# Design review of a nanobody against a pyridoxamine 5'-phosphate oxidase family protein

The starting design is a 113-residue nanobody that sits against a pyridoxamine 5'-phosphate oxidase family protein from Propionibacteriaceae, using its framework as well as its CDR loops. Nothing here is measured: all structures and outcomes are computed predictions.

Target sequence: MTTADDLTQALDEAQSWQFLTEHRIGRLAIVIGGEPDIFPVNYVVDGRSIVFRTAEGSKMLAVALGGRMAFQVDEWDHTGAVSVLAHGTARELGPGEIQSVEQLGLTPWVATLKVHWVRLEVDEIAGRAFAFGPEPEDFHPLG

Starting nanobody: EVQLVESGGGVVQPGGSLRLSCVASRIADDPYSMAWYRQTPGNQRDWLATIFRSGTSIYADSVKGRFTVSRDNAKNTVYLQMNSLRPEDTALYYCRDGFGRYWGQGTLVTVSS

This is the structural model for those sequences.
Amino acid sequence: MTTADDLTQALDEAQSWQFLTEHRIGRLAIVIGGEPDIFPVNYVVDGRSIVFRTAEGSKMLAVALGGRMAFQVDEWDHTGAVSVLAHGTARELGPGEIQSVEQLGLTPWVATLKVHWVRLEVDEIAGRAFAFGPEPEDFHPLG
Amino acid sequence: EVQLVESGGGVVQPGGSLRLSCVASRIADDPYSMAWYRQTPGNQRDWLATIFRSGTSIYADSVKGRFTVSRDNAKNTVYLQMNSLRPEDTALYYCRDGFGRYWGQGTLVTVSS
């Protein structure tokens, strides 16, 4: 009745964006000199964009501007998992844009360190949902 | 500790409808994933549908278009609306949440003339 194909299903674009709006922490993937790196970020969704902050002088800032990046968020528990992967190009926000994003309730940075606000303009988004079937009673998940 | 109670089962004619409920006794106020399963005698439990924290829902092909899962967070309740019921939908129906606790007693659905 239920097949392996049933247990893994693609999300449409609206479902993928809705999933991103329900979370506040994601992972940015970048490539520096052929070397991949992944950074956790706090973010907000603004239209079809991901907005986040990063510190001045950070490795992420040095390559984020004008570069192509991947962004991923997931959630899982004993019933299943959802994962959304977005790709896009990042740019820094100008002062007027920062004011607009702050009015949407994005938490301001208050510190002696300078921060930069970055917008990932998403051009590709895909989500997958995975349902976990019932487990046998004597199943031991530790390998 | 979370306890889940299924209800809403009964006897219905082919083509009929039923709505099942899955109620958590005590649980965090935040939304959580819930899944529906069913079991016939001599067979394993079969996955039917899942509603994730985000509200995203997915369905097994056998029930897609006939069954709908929904959630009322204020009542800590997840529903399974079953339409266009067929005799092969006769089963014990169970729910589980993301905490993966023990199976409950289930609620019986019988589809017959």

Numbering is sequential along each chain, not by an antibody scheme. In CDR2, Phe52 lies on target strand residues Gly80, Ala81, Val82 and Ala129, while Ile58 meets Gln9, Ala129 and Ala131. Framework Trp47 rests on the target's N-terminal segment, and Tyr37 and Trp103 reach target Pro134. Ser33 in CDR1 hydrogen-bonds to target Asp77, and Gly98 in CDR3 to the backbone of His78. Each mutant is made from and compared with the parent, the best design up to that point.

1. The mutation p.Ile58Lys is strongly disfavored by the calculation. Ile58 covers target Gln9, Ala129 and Ala131, whereas the lysine mutant cannot be placed reliably on the target. A likely reason is the cost of burying a charge against two alanines that cannot compensate it.

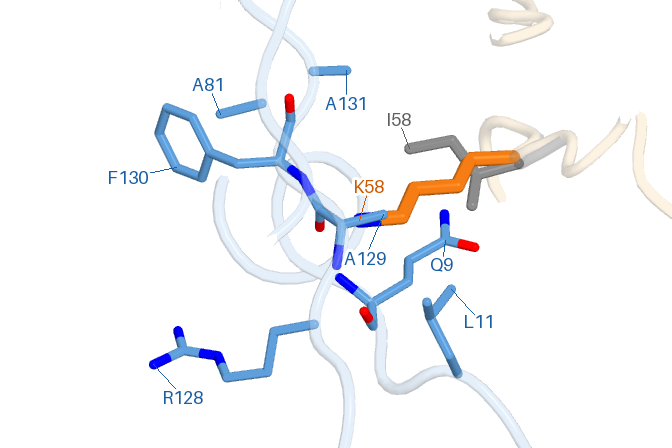
The p.Ile58Lys mutant overlaid on the parent's pose, with the old side chain gray, the new one orange and target residues, including Gln9, Ala129 and Ala131, blue. Only one of the repeated predictions is pictured each time, with dashes for its possible hydrogen bonds; the description keeps to bonds found in a majority of the models.

2. With p.Ser54Gly, predicted affinity is essentially unchanged. Ser54 leans on target helix residues Phe19 and Glu22; glycine only grazes Glu22, while binder Ser33 gains a backbone hydrogen bond to target Asp77. The serine side chain appears dispensable, but the starting design remains the parent.

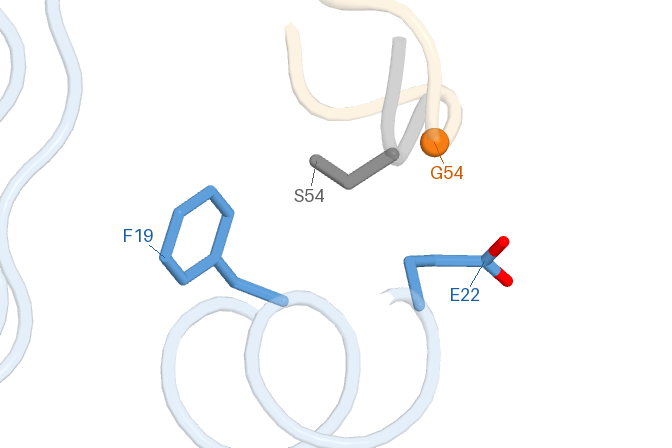
The p.Ser54Gly site beside target Phe19 and Glu22.

3. In CDR3, p.Gly98Ser is predicted to stabilize the complex and is carried forward. Glycine's backbone hydrogen bond with target His78 gives way to one with Thr79, and the serine rests against Asp77. Binder Ser33, Ser54 and Thr56 gain contacts with target Thr79, Glu75 and Val82, respectively, though Ala35 leaves target Thr79 and Tyr37 loses its hold on Phe132 and Gly133. A small polar residue seems to seat the binder better around this polar turn.

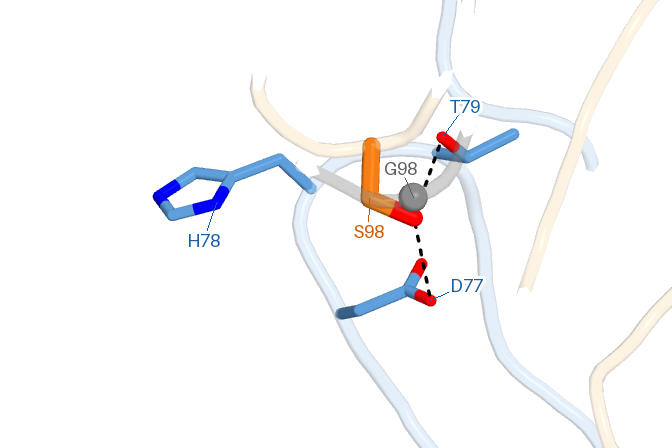
The p.Gly98Ser site with target Asp77, His78 and Thr79.

4. Predicted affinity is higher with p.Tyr32Phe, and this mutant becomes the parent. Tyr32 in CDR1 only brushes target Asp77, but phenylalanine settles among Phe19, Glu75, Trp76, Asp77, Ala81 and Val82. Binder Ser33 adds hydrogen bonds to target Thr79 and Gly80, and Tyr37 regains its bond to Phe132, while binder Arg53 and Ser54 give up contacts. Removing the hydroxyl probably lets the ring enter a partly hydrophobic site without burying a polar group.

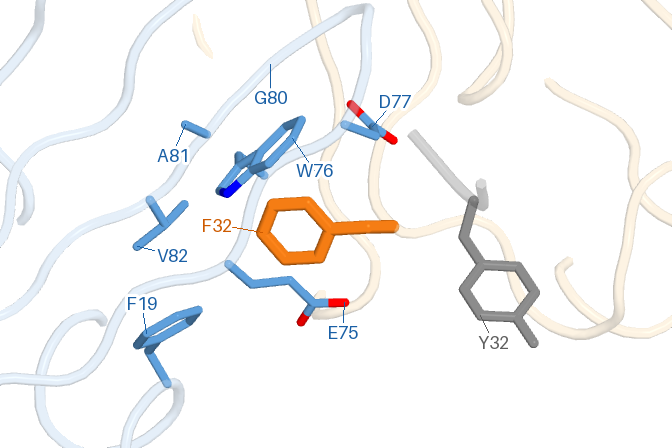
The p.Tyr32Phe site with target Phe19, Trp76, Asp77 and Val82.

5. The calculation heavily disfavors p.Asp97Gln. Both residues make only marginal contact with target Thr79, yet the binder shifts, and its Phe32 loses target Phe19, Glu75 and Trp76. New contacts from binder Arg53 and Ser54 apparently do not make up for this. Asp97 may support the shape of the binder's loops, although its own target contacts do not explain the effect.

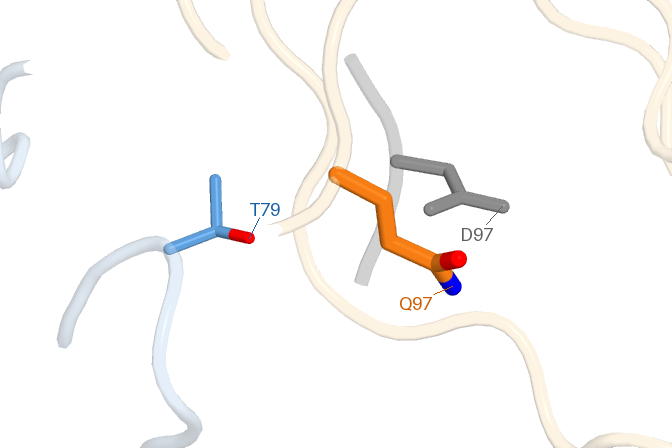
The p.Asp97Gln site near target Thr79.

6. The double mutant p.Ser54Gly/p.Gly100Ser is favored by the calculation, and both mutations pass into the parent. Position 54 stays at the fringe of target Glu22, and position 100 has no persistent target contact before or after. Binder Phe32 gains a backbone hydrogen bond to target Asp77, suggesting an indirect adjustment of the loops. Although p.Ser54Gly alone is neutral in an earlier parent, neither mutation is isolated in this one, so the gain belongs to the pair.

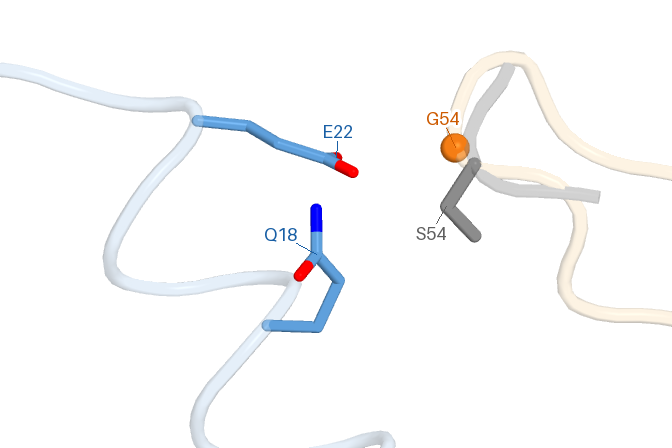
The p.Ser54Gly site beside target Gln18 and Glu22.

7. Predicted affinity is far lower for p.Phe32Asp. The ring's broad contact is lost, and a carboxylate now lies close to target Asp77. Hydrogen bonds from binder Ser33 to target Gly80 and from binder Asp61 to target Asp6 also disappear. Lost packing and charge repulsion plausibly outweigh the contacts gained by binder Arg53 and Thr56.

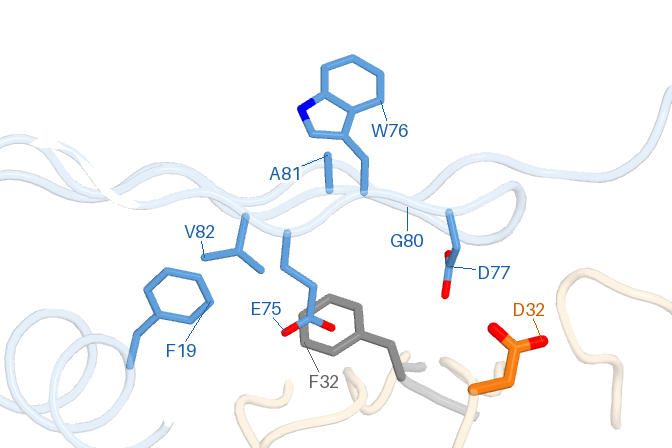
The p.Phe32Asp site with target Phe19, Glu75, Trp76 and Asp77.

8. Together, p.Phe32Met/p.Arg53Leu are predicted to destabilize the complex severely. In the parent, Phe32 fills the site beside target Trp76 and Arg53 forms a salt bridge with target Glu75; the mutant has no dependable binding mode. A flexible chain replacing the ring, the loss of the positive charge, or both could be responsible.

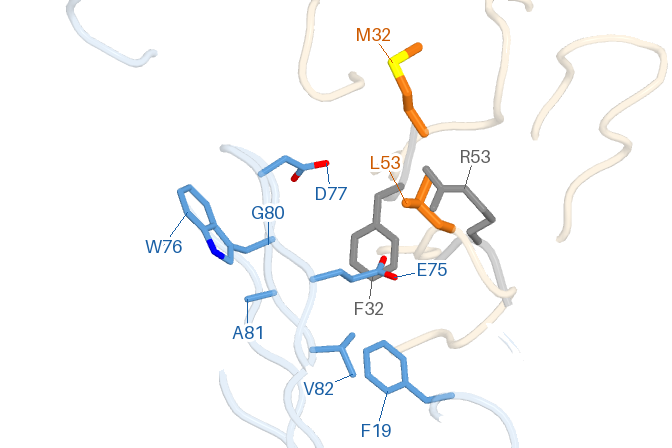
The p.Phe32Met/p.Arg53Leu sites with target Phe19, Glu75, Trp76 and Asp77.

9. The calculation is indifferent to p.Met34Val, which is not retained. Methionine and valine alike only skim target Thr79. This position usually points into the nanobody core, which may explain why a hydrophobic exchange matters little at the interface.

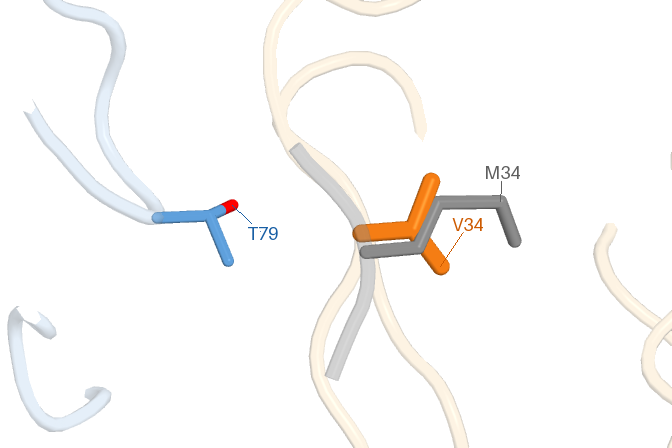
The p.Met34Val site near target Thr79.

10. For p.Phe52Ile, predicted affinity is much lower. Phe52 spreads over target Gly80, Ala81, Val82 and Ala129, and with isoleucine the binder's placement becomes uncertain. These small residues probably offer a shallow surface that a flat ring covers better than a branched chain does.

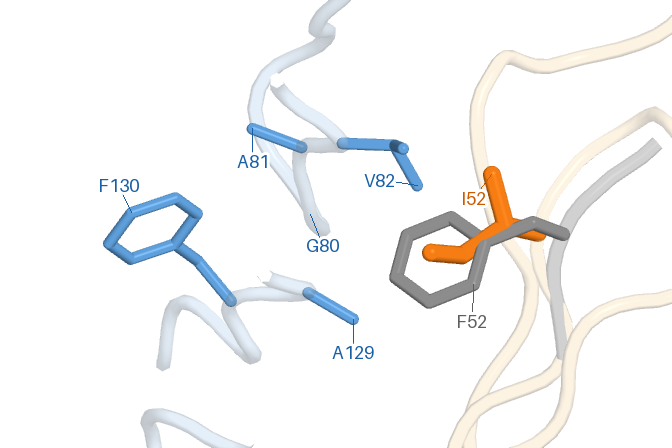
The p.Phe52Ile mutant overlaid on the parent's pose, with target Gly80, Ala81, Val82 and Ala129.

11. The p.Ser33Tyr mutation is predicted to destabilize the complex greatly. Ser33 hydrogen-bonds to target Asp77 through both backbone and side chain, bonds to the Gly80 backbone and touches Thr79. No convincing arrangement emerges with tyrosine. It keeps a hydroxyl, but its ring presumably crowds the turn and carries that group beyond its partners.

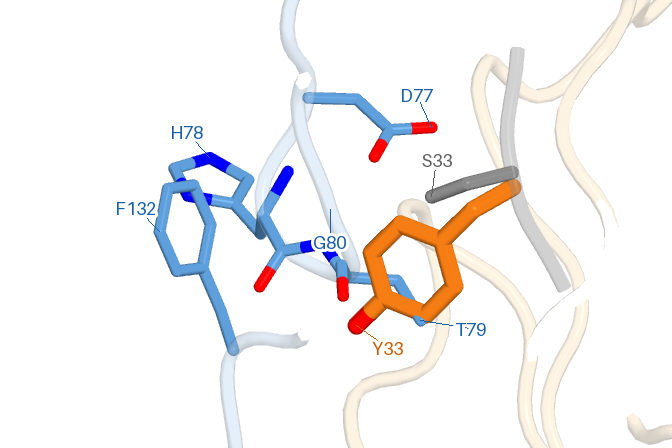
The p.Ser33Tyr mutant overlaid on the parent's pose, with target Asp77, Thr79 and Gly80.

12. The pair p.Phe32Tyr/p.Ile58Val is strongly disfavored by the calculation. It restores the hydroxyl to the ring beside target Trp76 and shortens the side chain over target Ala129 and Ala131, leaving the binding mode unresolved. Mutant 4 suggests that tyrosine carries some cost. Earlier designs dock with Tyr32, however, so valine may add to the loss; their shares cannot be separated.

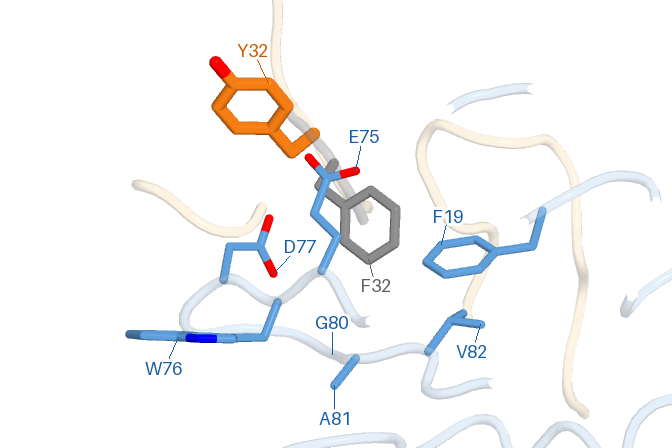
The p.Phe32Tyr site overlaid on the parent's pose, with target Phe19, Trp76, Asp77 and Val82.

13. Predicted affinity is sharply lower with p.Gly54Pro. Proline reaches target Leu11 and Phe19, where glycine merely grazes Glu22. However, binder Phe32, Ser33 and Trp47 lose hydrogen bonds to target Asp77, Gly80 and Thr2, respectively. Since both serine and glycine are tolerated, proline's constrained backbone or its ring may disturb the wider fit despite the local gain.

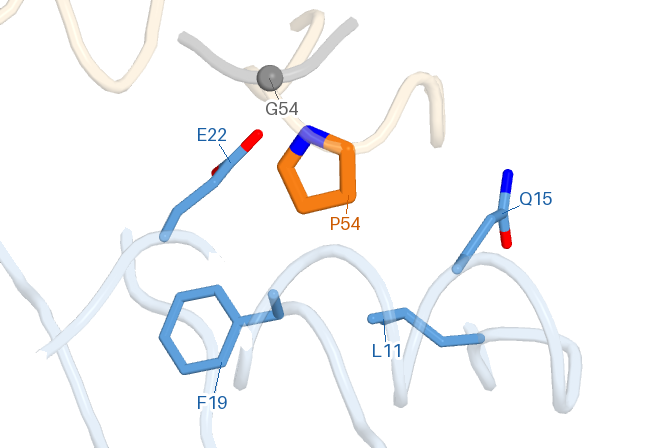
The p.Gly54Pro site with target Leu11, Gln15, Phe19 and Glu22.

14. Combining p.Pro31Phe/p.Thr56Ser is predicted to destabilize the complex by a wide margin. In the parent, Pro31 has only glancing contact with target Asp77, as does Thr56 with Leu11 and Gln15, yet the mutant finds no well-defined position. Those contacts do not explain the loss. Replacing proline might reshape CDR1, but neither mutation is tested alone.

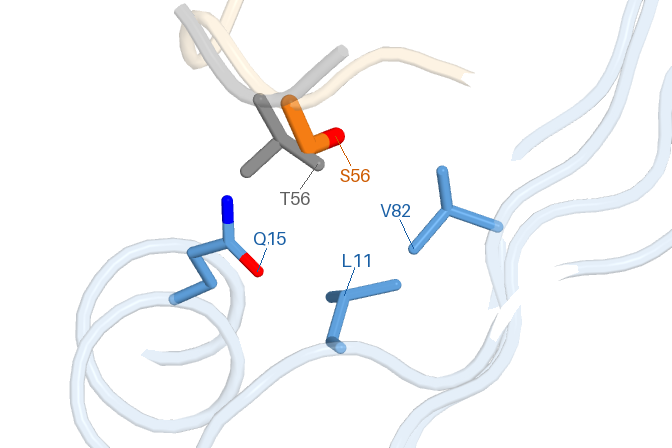
The p.Thr56Ser site with target Leu11, Gln15 and Val82.

15. The calculation strongly disfavors p.Phe32Val. Valine keeps contact with target Glu75, Trp76 and Asp77, including the backbone hydrogen bond, but no longer reaches Phe19, Ala81 or Val82. The hydrophobic part of this site thus appears to supply much of phenylalanine's advantage.

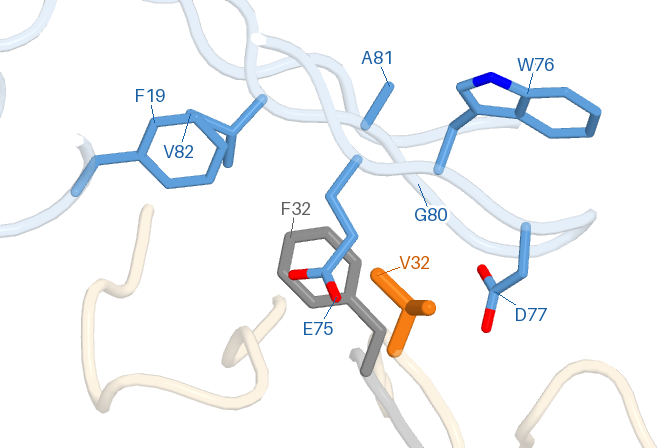
The p.Phe32Val site with target Phe19, Glu75, Trp76, Asp77, Ala81 and Val82.

The best design overall is mutant 6, carrying p.Tyr32Phe/p.Ser54Gly/p.Gly98Ser/p.Gly100Ser. Its predicted affinity is far higher than that of the starting design, and its interface is modelled with moderate confidence.

Final nanobody: EVQLVESGGGVVQPGGSLRLSCVASRIADDPFSMAWYRQTPGNQRDWLATIFRGGTSIYADSVKGRFTVSRDNAKNTVYLQMNSLRPEDTALYYCRDSFSRYWGQGTLVTVSS

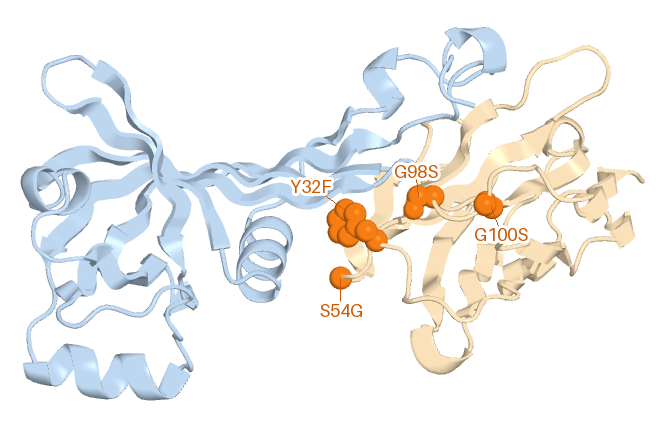
The whole final complex, with the target pale blue, the binder pale orange and the side chains that differ from the start as orange spheres.

Against this target, the predictions favor phenylalanine at binder position 32, reaching target Phe19, Ala81 and Val82, and at 52, covering Gly80 to Val82 and Ala129. They favor isoleucine at 58 over target Ala129 and Ala131, and small hydrogen-bonding serines at 33 and 98 around target Asp77. Binder Arg53 pairs with target Glu75, while binder Tyr37, Trp47, Tyr59, Asp61 and Trp103 hold the target's terminal segments, though none of these is tested alone.

The calculations argue against an acidic, short or hydroxyl-bearing side chain at binder position 32, bulk at 33, a branched aliphatic residue at 52, lysine at 58 and proline at 54. They also favor keeping Asp97 and, less certainly, Pro31 and Thr56, even though these residues have little direct contact with the target.